# Mutating a minibinder against bacterial acyl carrier protein

The binder covered a mostly helical surface of acyl carrier protein, where a serine and a strip of leucine, valine and methionine side chains lay among aspartates and glutamates. The starting design, a 78-residue minibinder, met this surface with its first and third helices.

Target sequence: MHEKSEKSVNSPENIEQRVTDIIVKQLSVNPEQVTATAGFQTDLKADSLDLVEIIMAFEDEFGIASIPEDKAASMKTVGDAIEFIKANATK

Starting design: SALEAQARRDYRRLQPAYEPILARLKRDGHEELARQAEEVMRQVDEEIESLSAEETIDAITVGGLEIRRLAREGARLQ

The predicted pose of the binder on its target:
């Protein structure tokens, strides 16, 4: 029974969906492949330039001015990205 | 090795993306941004001489990100 308000649209699940949509568009993968444990390079077959484009898209979508170099280099899985975005998104 | 081949392929993809960015920054008069982009590429070239293949792949990702951010800044200033 879902008596909760429609106002829950800004939940963490909304962020995960927006992340998934970006990855699907950039890598042309199936949404089912985009899981928290999925590695960008190992499972989704992204190369370094694909990652650059994805990171830039995350910045634009979530209003993050600049993802730090050490975070960008350590962002190996979709879950890593979601954790960072949940902590830093402004929109 | 397979990682070495990936690092080499990633680097070769970076150059076609990088050269037009540098040319545009210079053409548009953004000399400081262009200098920063040249320095990023020089640093990548120096680092990969002594890095493992995996470290090289990471360095290419970081360098590519820095260059793309300079391109975004140059476009914003237009």
């Amino acid at each position: 029974m879902h008596e909760k308000s429609e106002k829950s649209v800004n939940s963490p699940e909304n962020i995960e969906q927006r992340v998934t949509d970006i990855i699907v568009k950039q890598l042309s993968v199936n949404p089912e492949q985009v899981t928290a444990t999925a590695g960008f390079q190992t499972d989704l077959k992204a190369d370094s330039l694909d990652l650059v484009e994805i990171i830039m898209a995350f910045e634009d979508e979530f209003g993050i001015a600049s993802i730090p170099e050490d975070k960008a280099a350590s962002m190996k899985t979709v879950g890593d990205a979601i954790e960072f975005i949940k902590a830093n998104a402004t929109k | 090795s397979a990682l070495e081949a990936q690092a080499r392929r990633d680097y070769r993809r970076l150059q076609p993306a990088y050269e037009p960015i540098l040319a545009r920054l210079k053409r548009d008069g953004h000399e400081e941004l262009a200098r920063q982009a040249e320095e990023v590429m020089r640093q990548v070239d120096e680092e990969i001489e002594s890095l493992s293949a995996e470290e090289t792949i990471d360095a290419i990702t970081v360098g590519g990100l820095e260059i793309r951010r300079l391109a975004r800044e140059g476009a914003r200033l237009q």

All structures and outcomes described here were computed, and none was measured at the bench.

## 1. Q43E+R68L

Q43E+R68L ranked far worse than the starting design. Binder Arg68, in helix 3, had rested against target Val52 and Met56 and formed a salt bridge with Glu53. Leucine kept the nonpolar contacts but lost the bridge. Binder position 43, in helix 2, had no lasting target contact in either form. Both mutations made the binder more negative, which may have suited the acidic surface poorly.

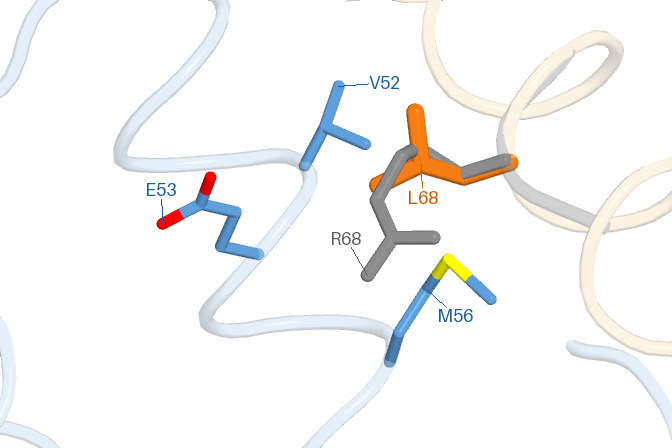
R68L beside target Val52, Glu53 and Met56, with the old side chain gray, the new one orange and target residues blue. Throughout, dashed lines are the polar contacts of just the one model drawn; the discussion ignores those that don't recur across predictions.

## 2. I57M+R68F+R69M

I57M+R68F+R69M was a far poorer predicted binder than the start and could not be placed reliably on the target. In helix 3, the backbone of Ile57 had hydrogen-bonded to target Ser48. Binder Arg69 had paired with target Glu59 and hydrogen-bonded to Ser66 and the Ile67 backbone. Removing its charge along with that of Arg68 plausibly left the helix poorly anchored.

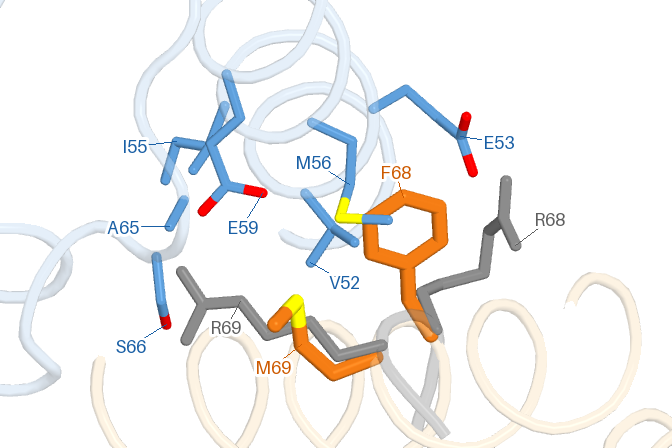
R69M and R68F, laid onto the earlier design's pose, near target Val52, Glu53, Met56 and Glu59.

## 3. G64I+E66R+R68L

G64I+E66R+R68L ranked better than the start and became the best design so far. Binder Gly64 had only grazed target Val52, whereas isoleucine reached from helix 3 to Ser48, Leu49 and Val52. Binder Glu66 had sat near the like charge of target Glu69, and arginine made a salt bridge there instead.

Binder Leu68 again gave up the bridge to target Glu53, and binder Leu65 lost touch with target Ile55. Since R68L also appeared in variant 1, the added packing, the charge reversal or both probably accounted for the gain.

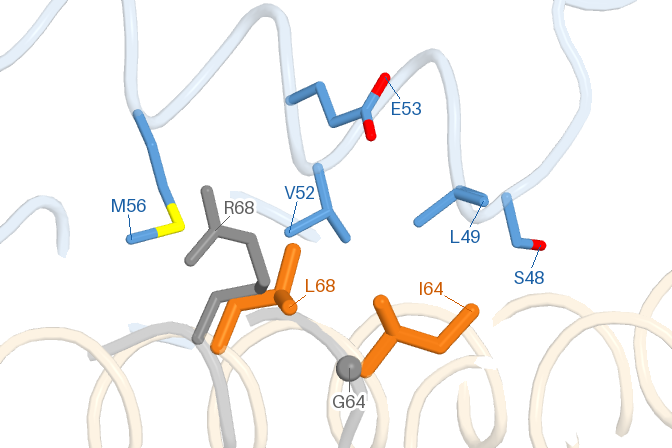
R68L and G64I with target Ser48, Leu49, Val52, Glu53 and Met56.

## 4. I57H+L65F

With I57H+L65F, the design ranked far worse than variant 3, and its placement became uncertain. Binder Ile57 had only brushed target Gln41 and Ser48, while Leu65, midway along helix 3, had lain against target Val52, Met56 and Glu69. A rigid ring may have fitted that space badly, although the histidine could also have contributed.

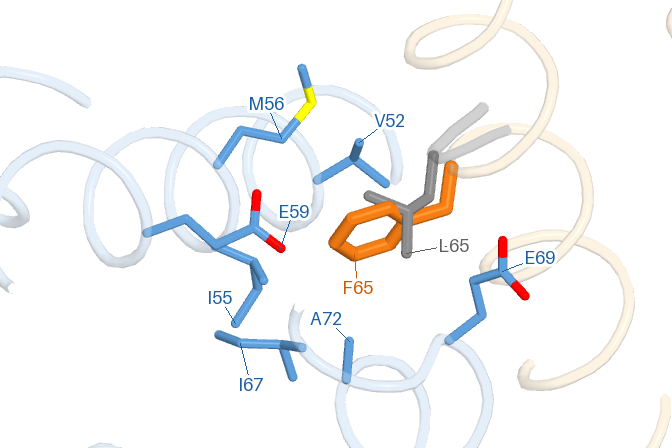
L65F among target Val52, Ile55, Met56 and Glu69.

## 5. E31P

E31P gave a poorer predicted binder than variant 3. Neither side chain at this helix 2 position engaged the target. Elsewhere, binder Asp58 gained contact with target Ala73, but binder Arg13 slipped off target Leu49 and binder Thr61 lost its hydrogen bond to target Ser48. Proline restricts the backbone and may have shifted the helices.

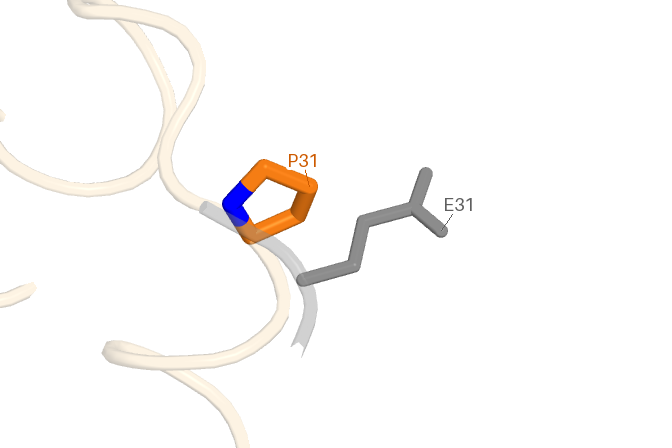
E31P, with no target residue close enough to draw.

## 6. I57M+L68G+R69E

I57M+L68G+R69E ranked far below variant 3 and yielded no trustworthy arrangement of the complex. Glycine removed the binder side chain that had covered target Val52 and Met56, and it tends to destabilize helices. Glutamate at binder position 69 put a negative charge where arginine had paired with target Glu59. Either seemed a likelier cause than the mutation at the marginal position 57.

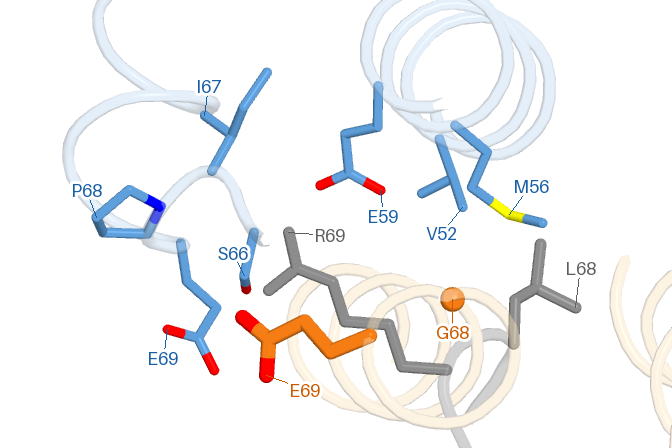
R69E and L68G near target Val52, Met56, Glu59 and Ile67.

## 7. D58S+R66P+R69D

The variant carrying D58S+R66P+R69D was a far poorer predicted binder than the best design so far, with no dependable position on the target. The replaced helix 3 residues had formed salt bridges with target Lys76, Glu69 and Glu59, respectively. None of the new side chains could do so, and proline may also have distorted the helix.

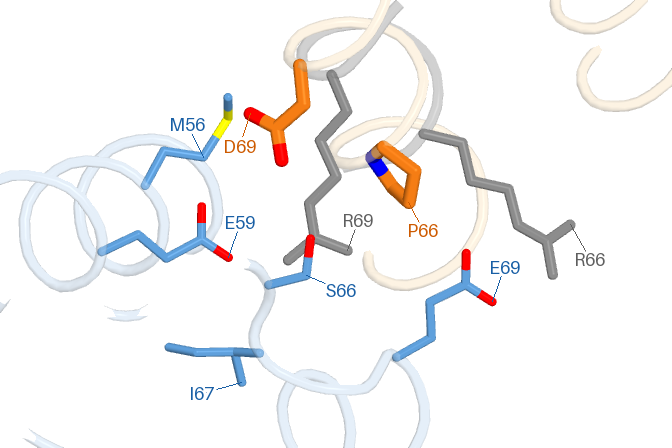
R69D and R66P, laid onto the earlier design's pose, with target Glu59, Ile67 and Glu69.

## 8. R69M

R69M alone ranked far worse than variant 3, leaving the binding geometry unresolved. Methionine is long and flexible like arginine, but it could supply neither the salt bridge to target Glu59 nor the hydrogen bond to the Ile67 backbone. This suggested that the charged tip of binder Arg69 was what mattered.

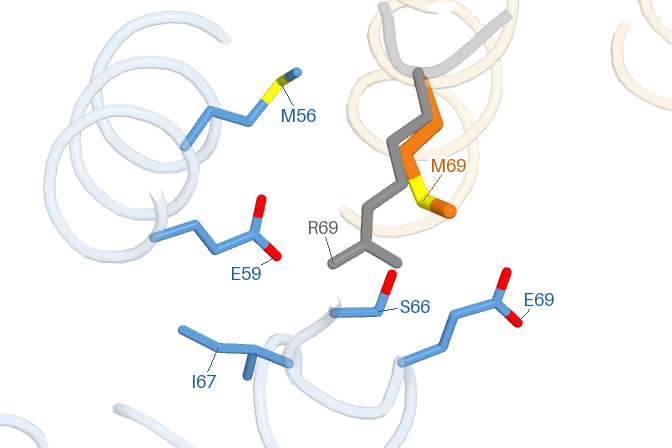
R69M, laid onto the earlier design's pose, beside target Met56, Glu59 and Ile67.

## 9. R72W

R72W produced a far poorer predicted binder than variant 3, and no reliable complex emerged. Binder Arg72, late in helix 3, had lain across target Met56 while pairing with Glu59 and Asp60. Tryptophan offered nonpolar bulk but no charge, apparently a bad exchange beside these acids.

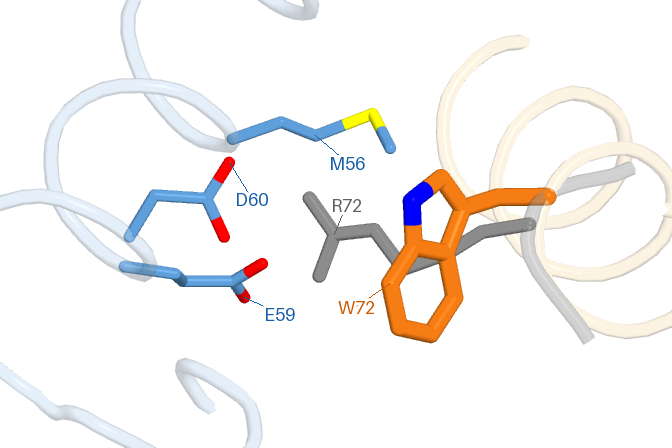
R72W with target Met56, Glu59 and Asp60.

## 10. V62Y+R66Y+R69K

V62Y+R66Y+R69K ranked far worse than the best design so far and could not be positioned with confidence. Binder Val62 and Arg66 had both touched target Glu69, and the tyrosines added bulk while removing its charge partner. Lysine kept binder position 69 positive, but may not have reached target Glu59 and the Ile67 backbone together as arginine had. The separate effects remained unknown.

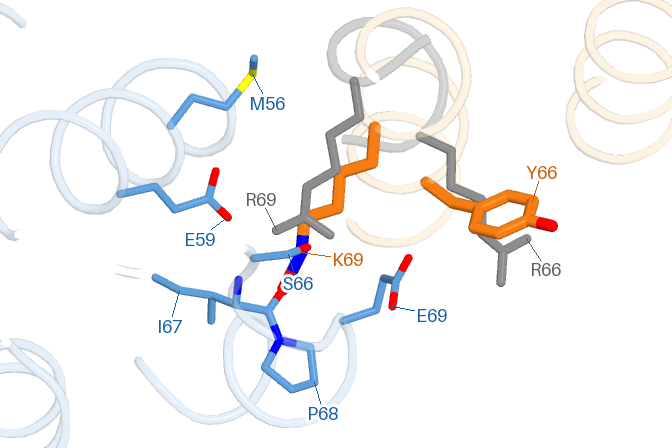
R69K and R66Y near target Glu59, Ile67 and Glu69.

## 11. R13H+D58W

R13H+D58W was a far poorer predicted binder than variant 3. In helix 1, Arg13 had leaned on target Asp47 and Leu49 and formed a salt bridge with the aspartate, whereas histidine made only a hydrogen bond to Asp47. At binder position 58, tryptophan traded the bridge to target Lys76 for contact with Ala73. The new contacts seemingly did not compensate for the lost charge pairs.

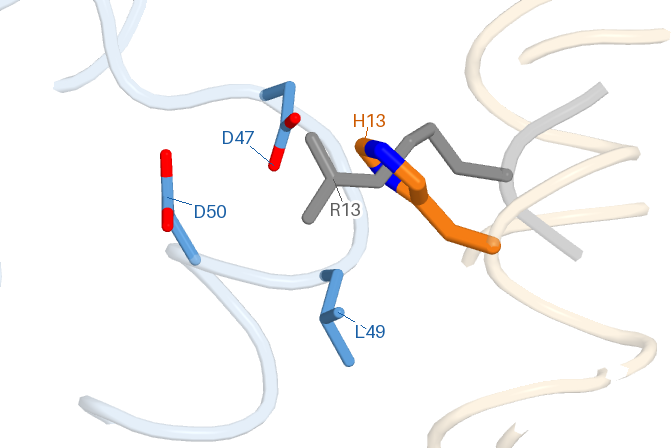
R13H beside target Asp47, Leu49 and Asp50.

## 12. I64L

I64L ranked better than variant 3 and was carried forward. Leucine touched the same target residues as isoleucine, namely Ser48, Leu49 and Val52, so the contacts did not explain the gain. Leucine branches farther from the backbone and favors helices more, which may have eased the fit.

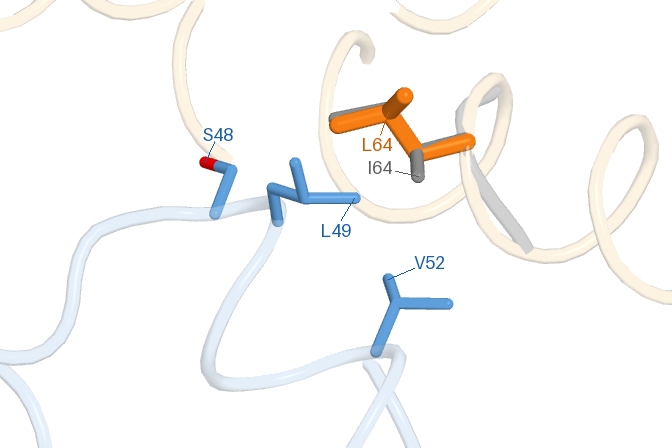
I64L against target Ser48, Leu49 and Val52.

## 13. S52T+A71G

Adding S52T+A71G gave a better predicted binder than variant 12, and it became the best design so far. Binder position 52 lay in a loop and position 71 in helix 3, and neither made a persistent target contact before or after. The effect was presumably indirect and could not be assigned to either mutation.

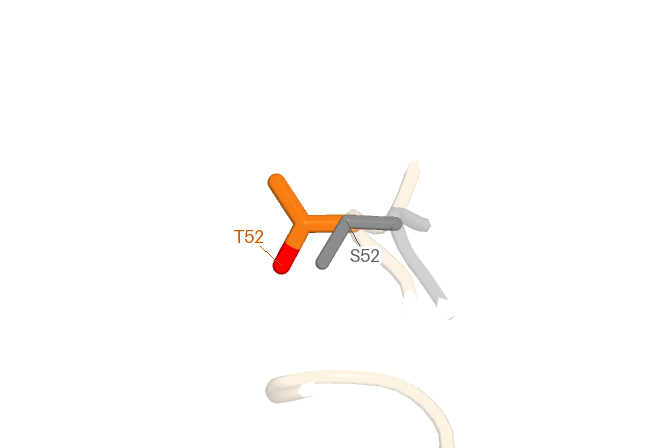
S52T, with no target residue near enough to show.

## 14. P20A

P20A ranked about level with variant 13 and was not kept. This helix 1 position stayed out of the interface. Binder Arg69 gained contact with target Ser66 while binder Ala17 lost contact with target Leu49, shifts that may have offset each other.

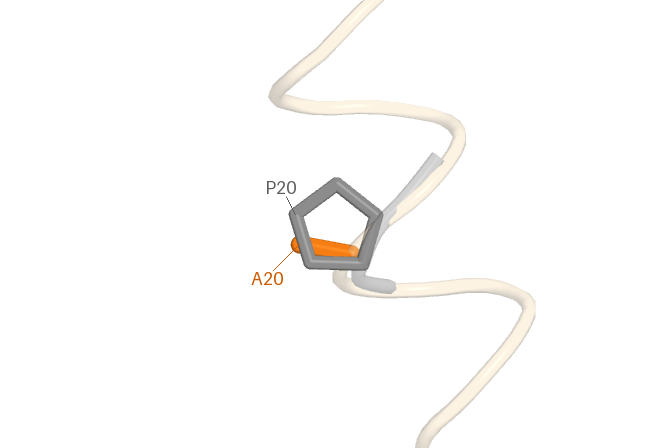
P20A, with no target residue within drawing range.

## 15. R27E+L64A

R27E+L64A left the ranking essentially unchanged, so variant 13 was retained. Binder position 27, in helix 1, made no stable target contact either way. Alanine at 64 touched target Leu49 but no longer Ser48 or Val52, and binder Asp10 gained contact with target Asp47. A large side chain at 64 thus appeared dispensable, at least alongside R27E.

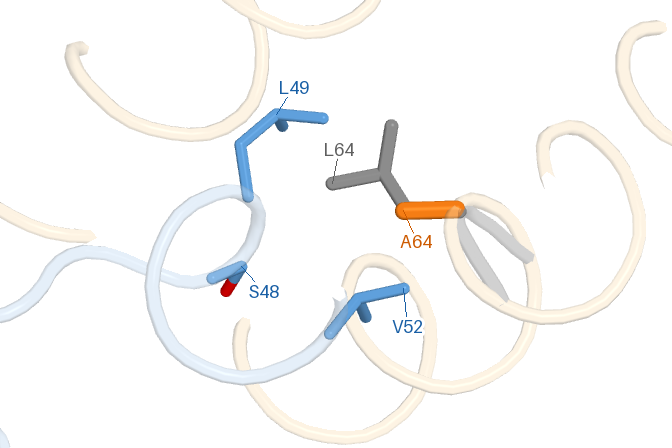
L64A beside target Ser48, Leu49 and Val52.

## 16. Q6G+L64N

Q6G+L64N ranked far worse than variant 13. Binder Asn64 hydrogen-bonded to target Ser48 and touched Val52, but lost Leu49. In helix 1, glycine removed a glancing contact with target Gln41, and binder Asp10 lost its proximity to target Asp47 as well as packing and a hydrogen bond with Ser48. A polar amide on the nonpolar strip, a loosened helix 1 or both could have been responsible.

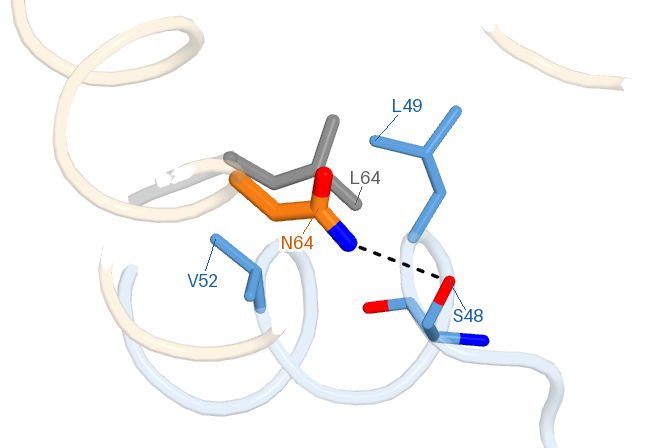
L64N beside target Ser48, Leu49 and Val52.

## The final design

Variant 13 was the best overall and a far better predicted binder than the start, from which it differed by S52T+G64L+E66R+R68L+A71G.

Final sequence: SALEAQARRDYRRLQPAYEPILARLKRDGHEELARQAEEVMRQVDEEIESLTAEETIDAITVGLLRILRLGREGARLQ

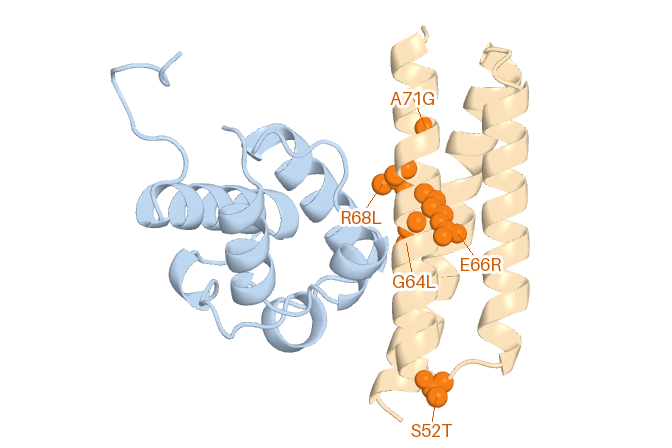
The final complex, with the target pale blue, the binder pale orange and side chains that differ from the start as orange spheres.

## What this target wanted from a binder

The predictions favored an aliphatic face on helix 3, with binder Leu64, Leu65 and Leu68 covering target Leu49, Val52 and Met56. At position 64, leucine ranked above isoleucine, although alanine was tolerated in one combination.

Around that face, they favored complementary charges: binder Arg13 for target Asp47, Arg66 for Glu69, Arg69 for Glu59, Arg72 for Glu59 and Asp60, and Asp58 for Lys76. The evidence was clearest for Arg69 and Arg72, each mutated alone. Binder Asp10 and Thr61 supplied hydrogen bonds to target Ser48.

The predictions argued against exchanging Arg69 or Arg72 for a nonpolar residue, and against proline at 31. Less certainly, because these came with other mutations, they disfavored an acid at 69, asparagine at 64 and aromatic rings along the contact face of helix 3.